Engineer: The site on this Spx/MgsR family transcriptional regulator from Gammaproteobacteria is rich in arginine and other polar residues, with little exposed hydrocarbon. How does a 94-residue minibinder balance charge pairing against the cost of stripping away water?

The target sequence is MTITLYGISNCDTVRKARRWLDDEGIDYRFHDFRQDGLEEALVKKWLSSQDWDKVINRRSTSWKALSVQERESMDAQKAAAAALASPTLIKRPVLESEGVLAFGFSESRYAALLK

The starting binder is ELTIKELIEKGLKFYKEIGEKQKENDENYEKNSPKNYYPDEEYEKAYKYAKKLEKYLKKYFGEDYEGEIEDPDDILISLADNKELYEKLLELDK

In silico complex, binder last:
């Protein structure tokens, strides 16, 4: 099983997820949005399989920086464009594996998905 | 007491140090250990500056500000990527 964890290496939630994966002895590849890039095709793939509000972090500083108009008119197409312009809008980390796609980290969720 | 500019500069310094350490760990992941190095002290320092900056975000966003920032370093990440936000916060210092 090939596991990819996406995020921003400086992010505290990503740090917690990586620590948990390492402590559990689970191998994974890390993909940094800034250093390794963020492909439009990837973001659109995620948004085709998930509601945009499960992909976009509405508690983030980047979300709060959007105008009221932008927040109220959000949909999947606009979410893809917004995330590509500001990757910090994406709920981090993104866990992707065979049959698994999850946004955000919790120990109980990761244990259910990976054990 | 530090100005908004000084808070941002100090927070971003530790944020940069976190990134450098994590990148080094990632480049050596297969050679060294399954465990990654985790810069806990650097995160704690960045958190202090991020929390101080959060009160300025609350002042700037006013009623649009809902709850606390989920990830304390998210403030620093956003300021590194968003010049307009950075400039707007500096105006609050005046």
């Amino acid at each position: 099983m090939t596991i990819t964890l996406y995020g921003i290496s400086n992010c505290d939630t990503v740090r917690k997820a990586r620590r948990w994966l390492d402590d559990e002895g689970i191998d994974y590849r890390f993909h940094d949005f800034r250093q390794d890039g963020l492909e439009e095709a990837l973001v659109k793939k995620w948004l085709s399989s998930q509601d945009w509000d499960k992909v976009i972090n509405r508690r983030s500083t980047s979300w709060k920086a959007l105008s009221v108009q932008e927040r109220e008119s959000m949909d999947a197409q606009k979410a893809a464009a917004a995330a590509l312009a500001s990757p910090t809008l994406i709920k981090r980390p993104v866990l992707e594996s065979e049959g698994v796609l999850a946004f955000g980290f919790s120990e109980s969720r990761y244990a259910a998905l990976l054990k | 007491e530090l100005t908004i500019k000084e808070l941002i500069e100090k927070g971003l310094k530790f944020y940069k140090e976190i990134g450098e350490k994590q990148k080094e760990n990632d480049e050596n992941y297969e050679k060294n250990s399954p465990k990654n190095y985790y810069p806990d002290e650097e995160y704690e320092k960045a958190y202090k500056y991020a929390k101080k900056l959060e009160k300025y975000l609350k002042k700037y966003f006013g009623e649009d500000y809902e709850g606390e920032i989920e990830d304390p370093d998210d403030i620093l990440i956003s300021l590194a990527d968003n010049k307009e936000l950075y400039e707007k916060l500096l105006e609050l210092d005046k």

Analyst: That depends on the position. Every structure and outcome here comes from a prediction model, with no experimental check. Each round is compared with the parent, the best design so far.

Engineer: Binder Tyr43, in helix 2, packs against target Asn10, Cys11, Asp12 and Arg15, and hydrogen-bonds to the backbone of the first two. Is Tyr43→Phe likely to harm binding?

Analyst: No, it is predicted to help, and it enters the parent. Phenylalanine keeps the packing without the hydrogen bonds, so the hydroxyl may not repay the cost of leaving water.

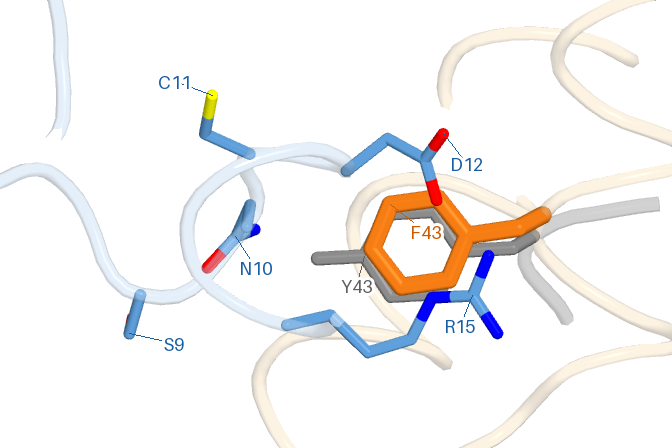
Tyr43→Phe beside target Asn10, Cys11, Asp12 and Arg15, with the old side chain gray, the new one orange and target residues blue. Each close-up shows one of several predicted models, with close polar atoms joined by dashes; the text follows the consensus of the predictions, so the two can differ.

Engineer: Asp40, also in helix 2, forms salt bridges with target Arg15 and Arg19. What does Asp40→Leu do to predicted binding?

Analyst: Decline. The model no longer places the binder with confidence, probably because leucine cannot compensate those two positive charges.

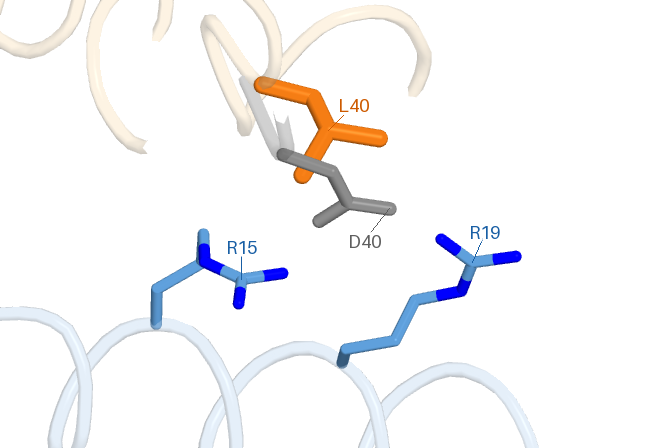
Asp40→Leu with target Arg15 and Arg19.

Engineer: Asp81, in helix 3, pairs with target Arg34. Does Asp81→Glu sacrifice binding strength?

Analyst: No, predicted strength is preserved. The longer acid keeps the salt bridge and adds hydrogen bonds to target Ser86 and Thr88, to no clear benefit. The parent keeps aspartate.

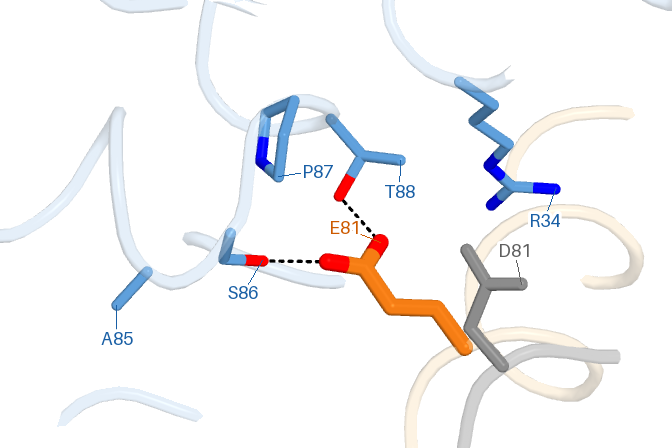
Asp81→Glu with target Arg34, Ser86 and Thr88.

Engineer: In the binder's loops, Asn36 has no steady contact and Gly67 grazes target Lys64. Ser78, in helix 3, rests on target Thr61. True or false: Asn36→Arg + Gly67→Glu + Ser78→Ala strengthens binding.

Analyst: True, predicted binding improves, and all three carry forward. Arg36 forms a salt bridge with target Asp22, hydrogen-bonds to Tyr28 and lies against Arg18 despite their like charges. Glu67 brushes target Arg59 and Lys64, while Ala78 stays on Thr61. The new salt bridge may help, but the credit cannot be divided.

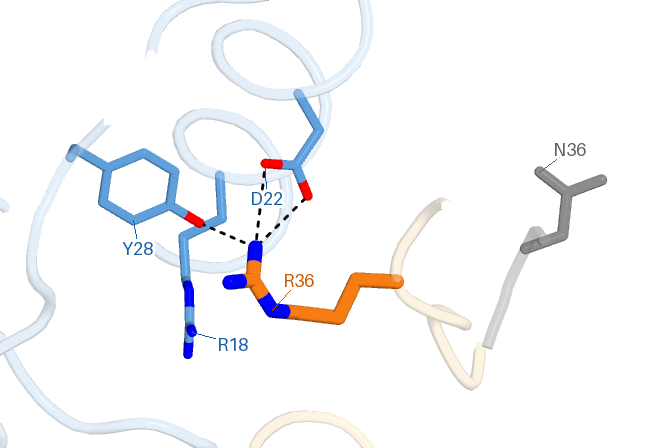
Asn36→Arg with target Arg18, Asp22 and Tyr28, the old binder laid onto the new pose.

Engineer: Loop residue Tyr38 packs against target Arg15, Arg18 and Arg19, and hydrogen-bonds to Asp22 and the Arg18 backbone. Is Tyr38→Arg better, worse or equivalent?

Analyst: A worse binder by prediction, so tyrosine stays. Arg38 pairs with target Asp23 but sits against the like-charged Arg19. New contacts elsewhere apparently cannot replace a ring spanning the arginine cluster.

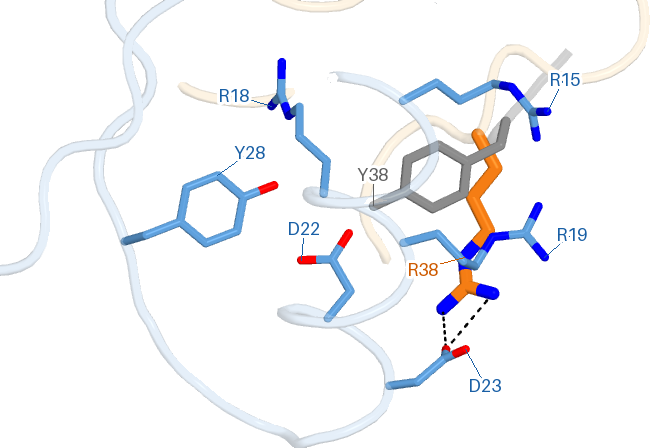
Tyr38→Arg with target Arg15, Arg18, Arg19, Asp22 and Asp23.

Engineer: Arg36 now engages target Arg18, Asp22 and Tyr28. Would Arg36→Tyr make the complex more or less stable?

Analyst: Less stable, in the model. Tyr36 finds no lasting contact, which suggests that arginine's charge and reach matter here.

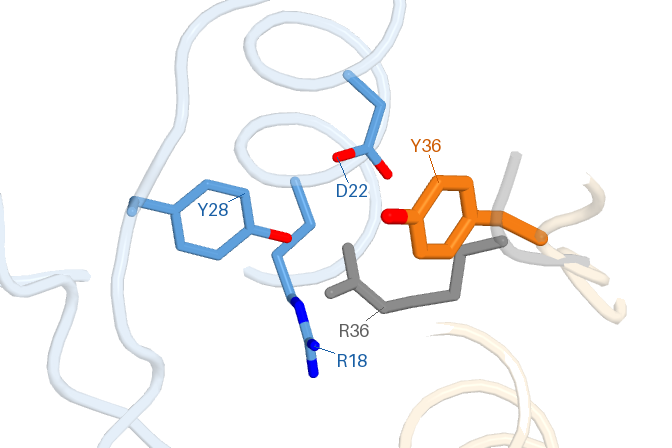
Arg36→Tyr with target Arg18, Asp22 and Tyr28.

Engineer: Asn82, in the loop after helix 3, just reaches target Ala65. Is Asn82→Ala likely to be harmful?

Analyst: Yes, harm is predicted, so it is dropped. Ala82 has no steady contact, and farther away binder Tyr38 loses target Arg18 while binder Asp71 loses target Thr13. The local contacts do not explain this.

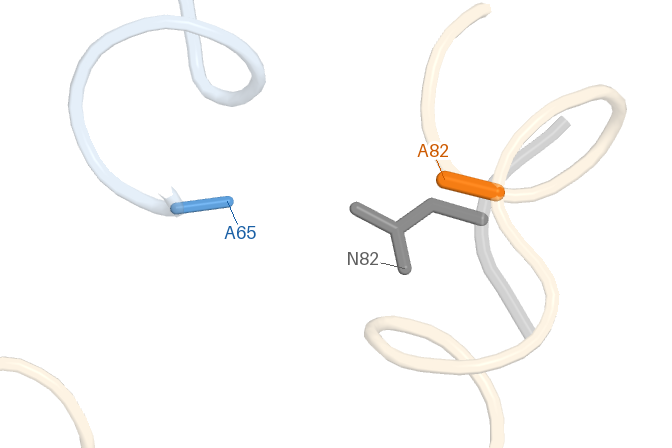
Asn82→Ala with target Ala65.

Engineer: Ile77, in helix 3, packs against target Cys11, Thr88 and Arg92, and its backbone hydrogen-bonds to Arg34. A verdict on Ile77→Leu?

Analyst: Decline, as modelled. Leucine keeps the backbone bond and Cys11, but trades Thr88 and Arg92 for Asn10. Isoleucine's branching probably fits this spot better.

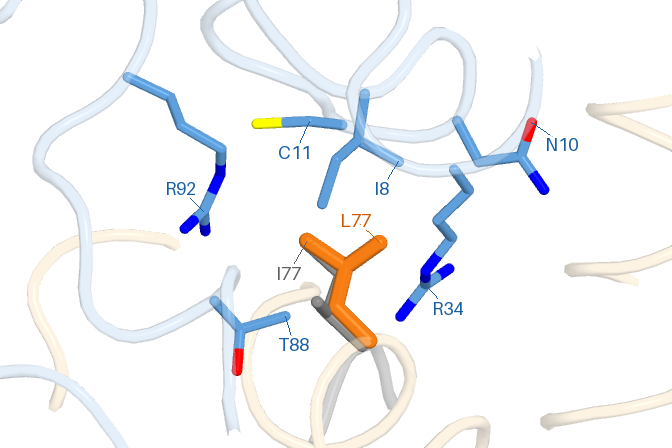
Ile77→Leu with target Asn10, Cys11, Arg34, Thr88 and Arg92.

Engineer: In helix 2, Phe43 covers target Asn10, Cys11, Asp12 and Arg15, and Phe61 covers Lys64 and Ala65. Asp74, in helix 3, touches target Ser60, hydrogen-bonds to Thr61 and pairs with Arg92. Does Phe43→Val + Phe61→Glu + Asp74→Gln sacrifice strength?

Analyst: Yes, predicted strength falls, and the set is discarded. Val43 keeps only Asp12 and Arg15, Glu61 hardly reaches Lys64, and Gln74 keeps only Ser60. Any of these losses could be responsible.

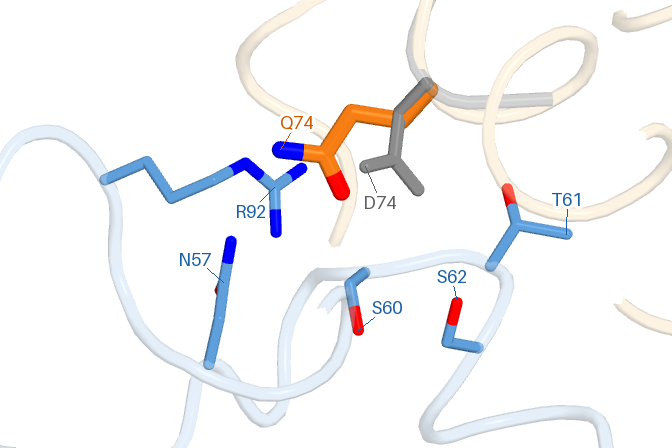
Asp74→Gln with target Ser60, Thr61 and Arg92.

Engineer: Tyr38 still lies across target Arg15, Arg18 and Arg19. True or false: Tyr38→Glu strengthens binding.

Analyst: False, predicted binding weakens. Glutamate gains a salt bridge with Arg19 but loses the other partners. Since either charge does worse here, the ring's broad coverage seems to be what counts.

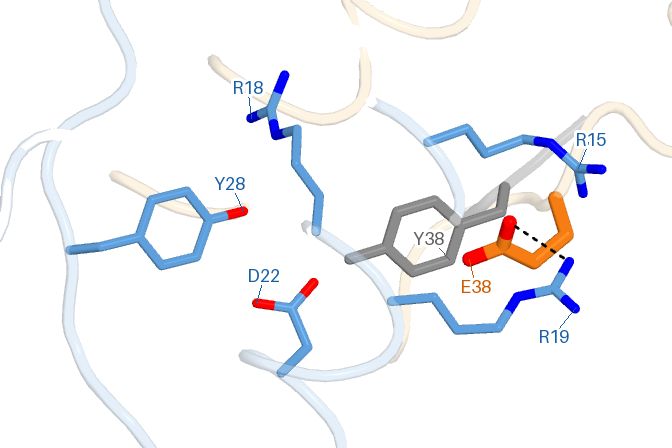
Tyr38→Glu with target Arg15, Arg18, Arg19 and Asp22.

Engineer: Ile18, in helix 1, rests on target Asn10, Arg36 pairs with target Asp22, and Glu67 skims target Arg59 and Lys64. How does Ile18→Leu + Arg36→Gly + Glu67→Gly compare?

Analyst: It is a worse binder in the prediction, and the parent stands. Leu18 keeps Asn10, Gly67 grazes Lys64, and Gly36 only brushes Asp22, while binder Tyr38 slips off target Arg18. Losing Arg36 is a plausible cause, though it is not isolated.

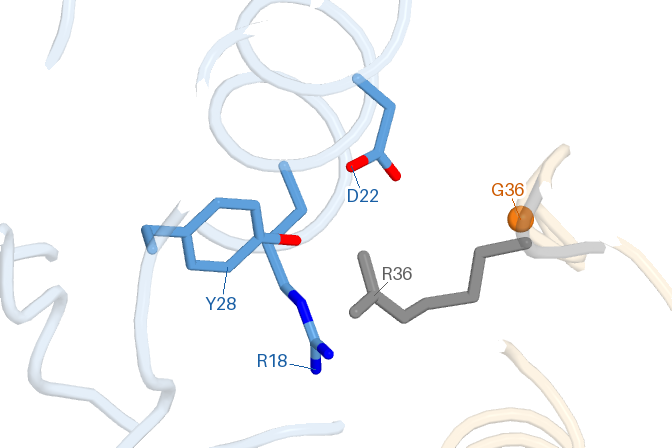
Arg36→Gly with target Arg18, Asp22 and Tyr28.

Engineer: Leu85, in helix 4, makes glancing contact with target Thr61. Is the complex more or less stable with Leu85→Tyr?

Analyst: Less stable, by prediction. The ring packs against Thr61 and Ala65, but binder Asp64 loses its salt bridge to target Arg71. The extra bulk may displace this edge of the interface.

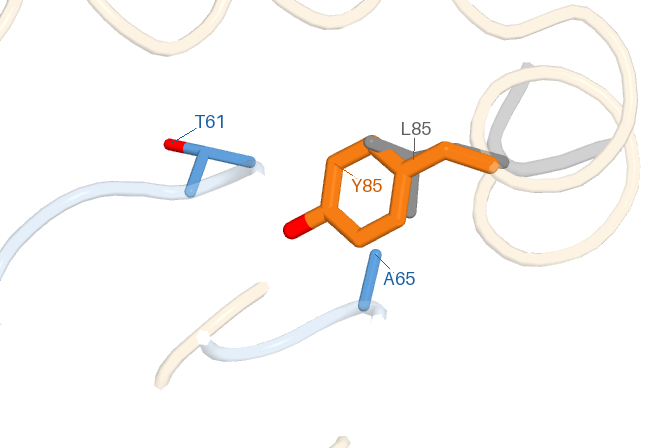
Leu85→Tyr with target Thr61 and Ala65.

Engineer: Glu67 only lightly touches target Arg59 and Lys64. Is Glu67→Leu likely to do harm?

Analyst: No, it is predicted to be neutral, and glutamate stays. Leu67 has no steady contact. Binder Glu68 gains a salt bridge to target Arg59, while those to Arg71 and Arg92 disappear, so the changes may offset each other.

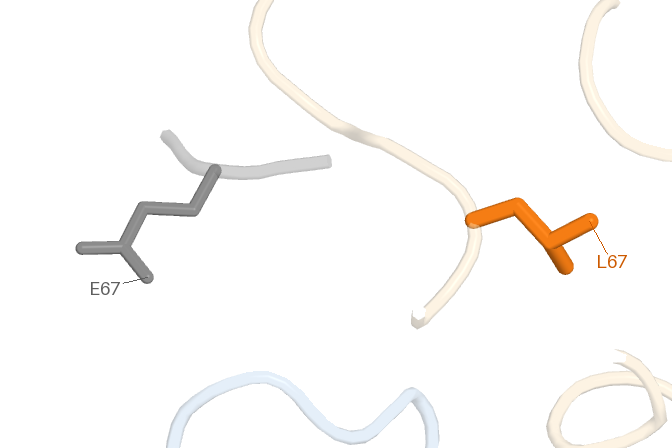
Glu67→Leu, with the old binder laid onto the new pose and no target residue close enough to draw.

Engineer: Asn28, in helix 1, makes no lasting target contact. Asn28→Glu?

Analyst: Improvement is predicted, and it joins the parent. Glu28 has no steady contact either, and binder Tyr38 loses its bond to the target Arg18 backbone, so contacts offer no explanation. Better helix propensity or distant attraction to the basic site might contribute.

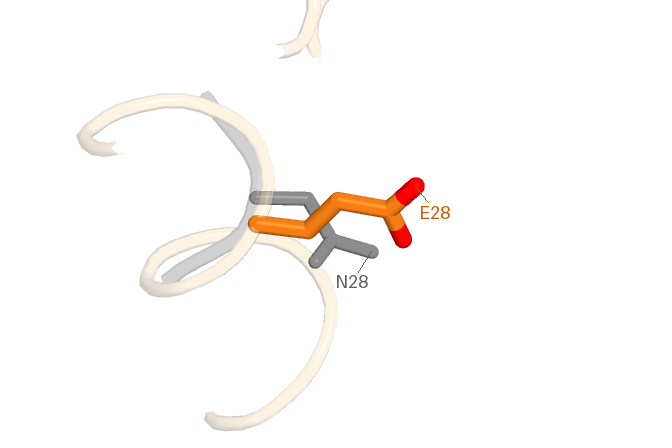
Asn28→Glu, with no target residue close enough to draw.

Engineer: Tyr47, in helix 2, grazes target Asp12. Does Tyr47→Val sacrifice strength?

Analyst: No, predicted strength improves, and valine is kept. It packs against Asp12, and binder Glu70 gains a backbone-to-backbone hydrogen bond with target Arg59. The smaller side chain may let the surfaces settle together.

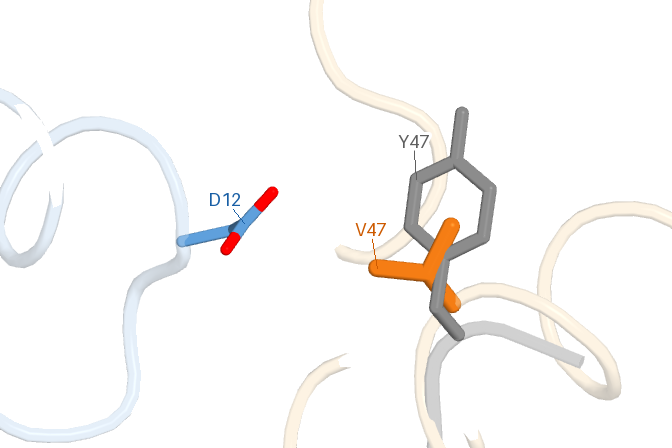
Tyr47→Val with target Asp12.

Engineer: The backbone of loop residue Glu68 hydrogen-bonds to target Arg59. In helix 3, Ile75 and Ala80 lightly touch target Thr61 and Arg34, respectively. True or false: Glu68→Asp + Ile75→Leu + Ala80→Glu strengthens binding.

Analyst: False, predicted binding is far weaker, and none is kept. Asp68 and Leu75 retain the old contacts, and Glu80 even pairs with Arg34, although binder Ile69 leaves target Lys64. That hardly accounts for so large a drop.

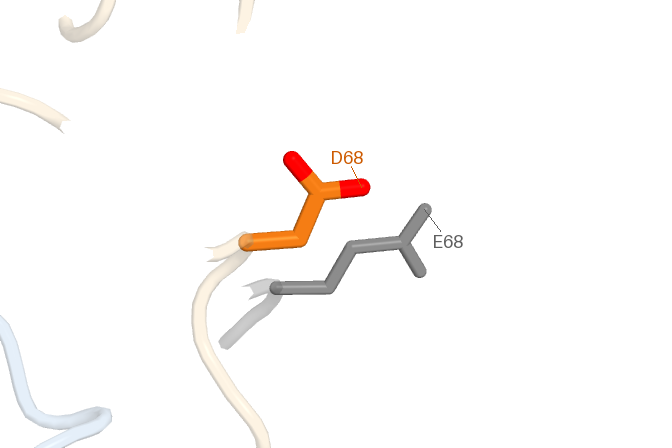
Glu68→Asp, with no target residue close enough to draw.

Engineer: Gly19, in helix 1, skims target Asn10, Asp74 bonds to target Thr61 and Arg92, and Ala80 brushes target Arg34. Is Gly19→Asn + Asp74→Leu + Ala80→Val better, worse or equivalent?

Analyst: Far worse, as modelled, so the parent stands. Asn19 hydrogen-bonds to Asn10, and Val80 still only brushes Arg34. Leu74 packs against target Cys11 and Arg92 but gives up the polar bonds, and binder Tyr15, Phe43 and Val47 each lose a contact. Leaving Arg92 without its acid is a likely cost, though the substitutions cannot be separated.

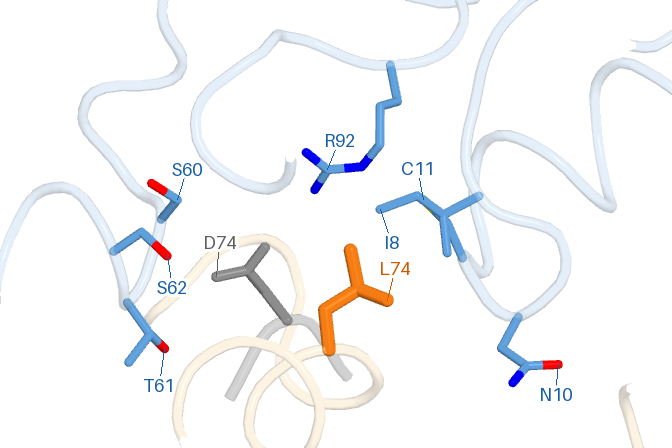
Asp74→Leu with target Cys11, Ser60, Thr61 and Arg92.

Engineer: Asp40 still bridges target Arg15 and Arg19. More or less stable with Asp40→Glu?

Analyst: About equally stable in the model, so aspartate stays. Glutamate keeps both salt bridges and adds packing on Arg15. Given the leucine result, charge seems to matter more than length.

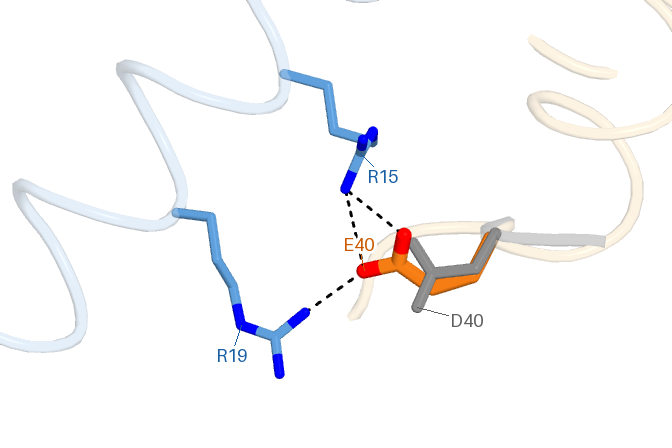
Asp40→Glu with target Arg15 and Arg19.

Engineer: Glu44, in helix 2, has no steady partner on the target. Is Glu44→Asp likely to be harmful?

Analyst: No, it is predicted to be neutral and is not kept. Asp44 pairs with target Arg15, perhaps adding little because binder Asp40 already does so.

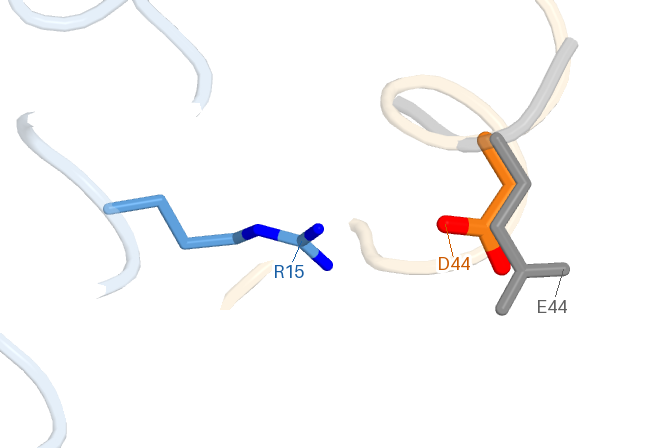
Glu44→Asp with target Arg15.

Engineer: Which design comes out best overall?

Analyst: The one carrying Asn28→Glu + Asn36→Arg + Tyr43→Phe + Tyr47→Val + Gly67→Glu + Ser78→Ala. It is predicted to bind far better than the start, with a confidently modelled interface.

Its sequence is ELTIKELIEKGLKFYKEIGEKQKENDEEYEKNSPKRYYPDEEFEKAVKYAKKLEKYLKKYFGEDYEEEIEDPDDILIALADNKELYEKLLELDK

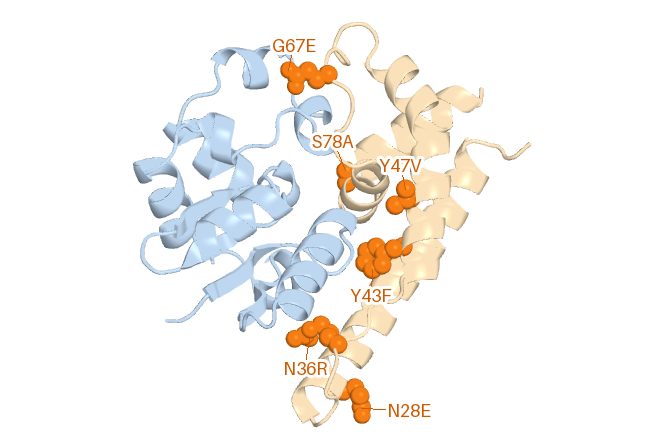
The whole final complex, with the target pale blue, the binder pale orange and side chains that differ from the start as orange spheres.

Engineer: So what does this target want from a binder?

Analyst: The predictions favor acids facing its arginines: either acid at binder position 40 for Arg15 and Arg19, either at 81 for Arg34, and probably aspartate at 74 for Arg92, though that position changes only alongside others. Target Asp22 is best met by binder Arg36.

They also favor closely fitted packing: binder Tyr38 across the arginine cluster, Phe43 over target Asn10 to Asp12, a compact Val47 beside Asp12, and Ile77 against Cys11 and Thr88. Binder Tyr15 holds target Asn10 and Arg34, and the loop from 67 to 70 supplies backbone bonds to target Arg59 and Lys64. Glu28 and Asn82 are preferred for less obvious reasons.

They disfavor leucine at binder positions 40 and 77, either charge at 38, and tyrosine at 36, 43, 47 or 85. An extra salt bridge alone is no guarantee of better predicted binding, especially when it costs existing packing.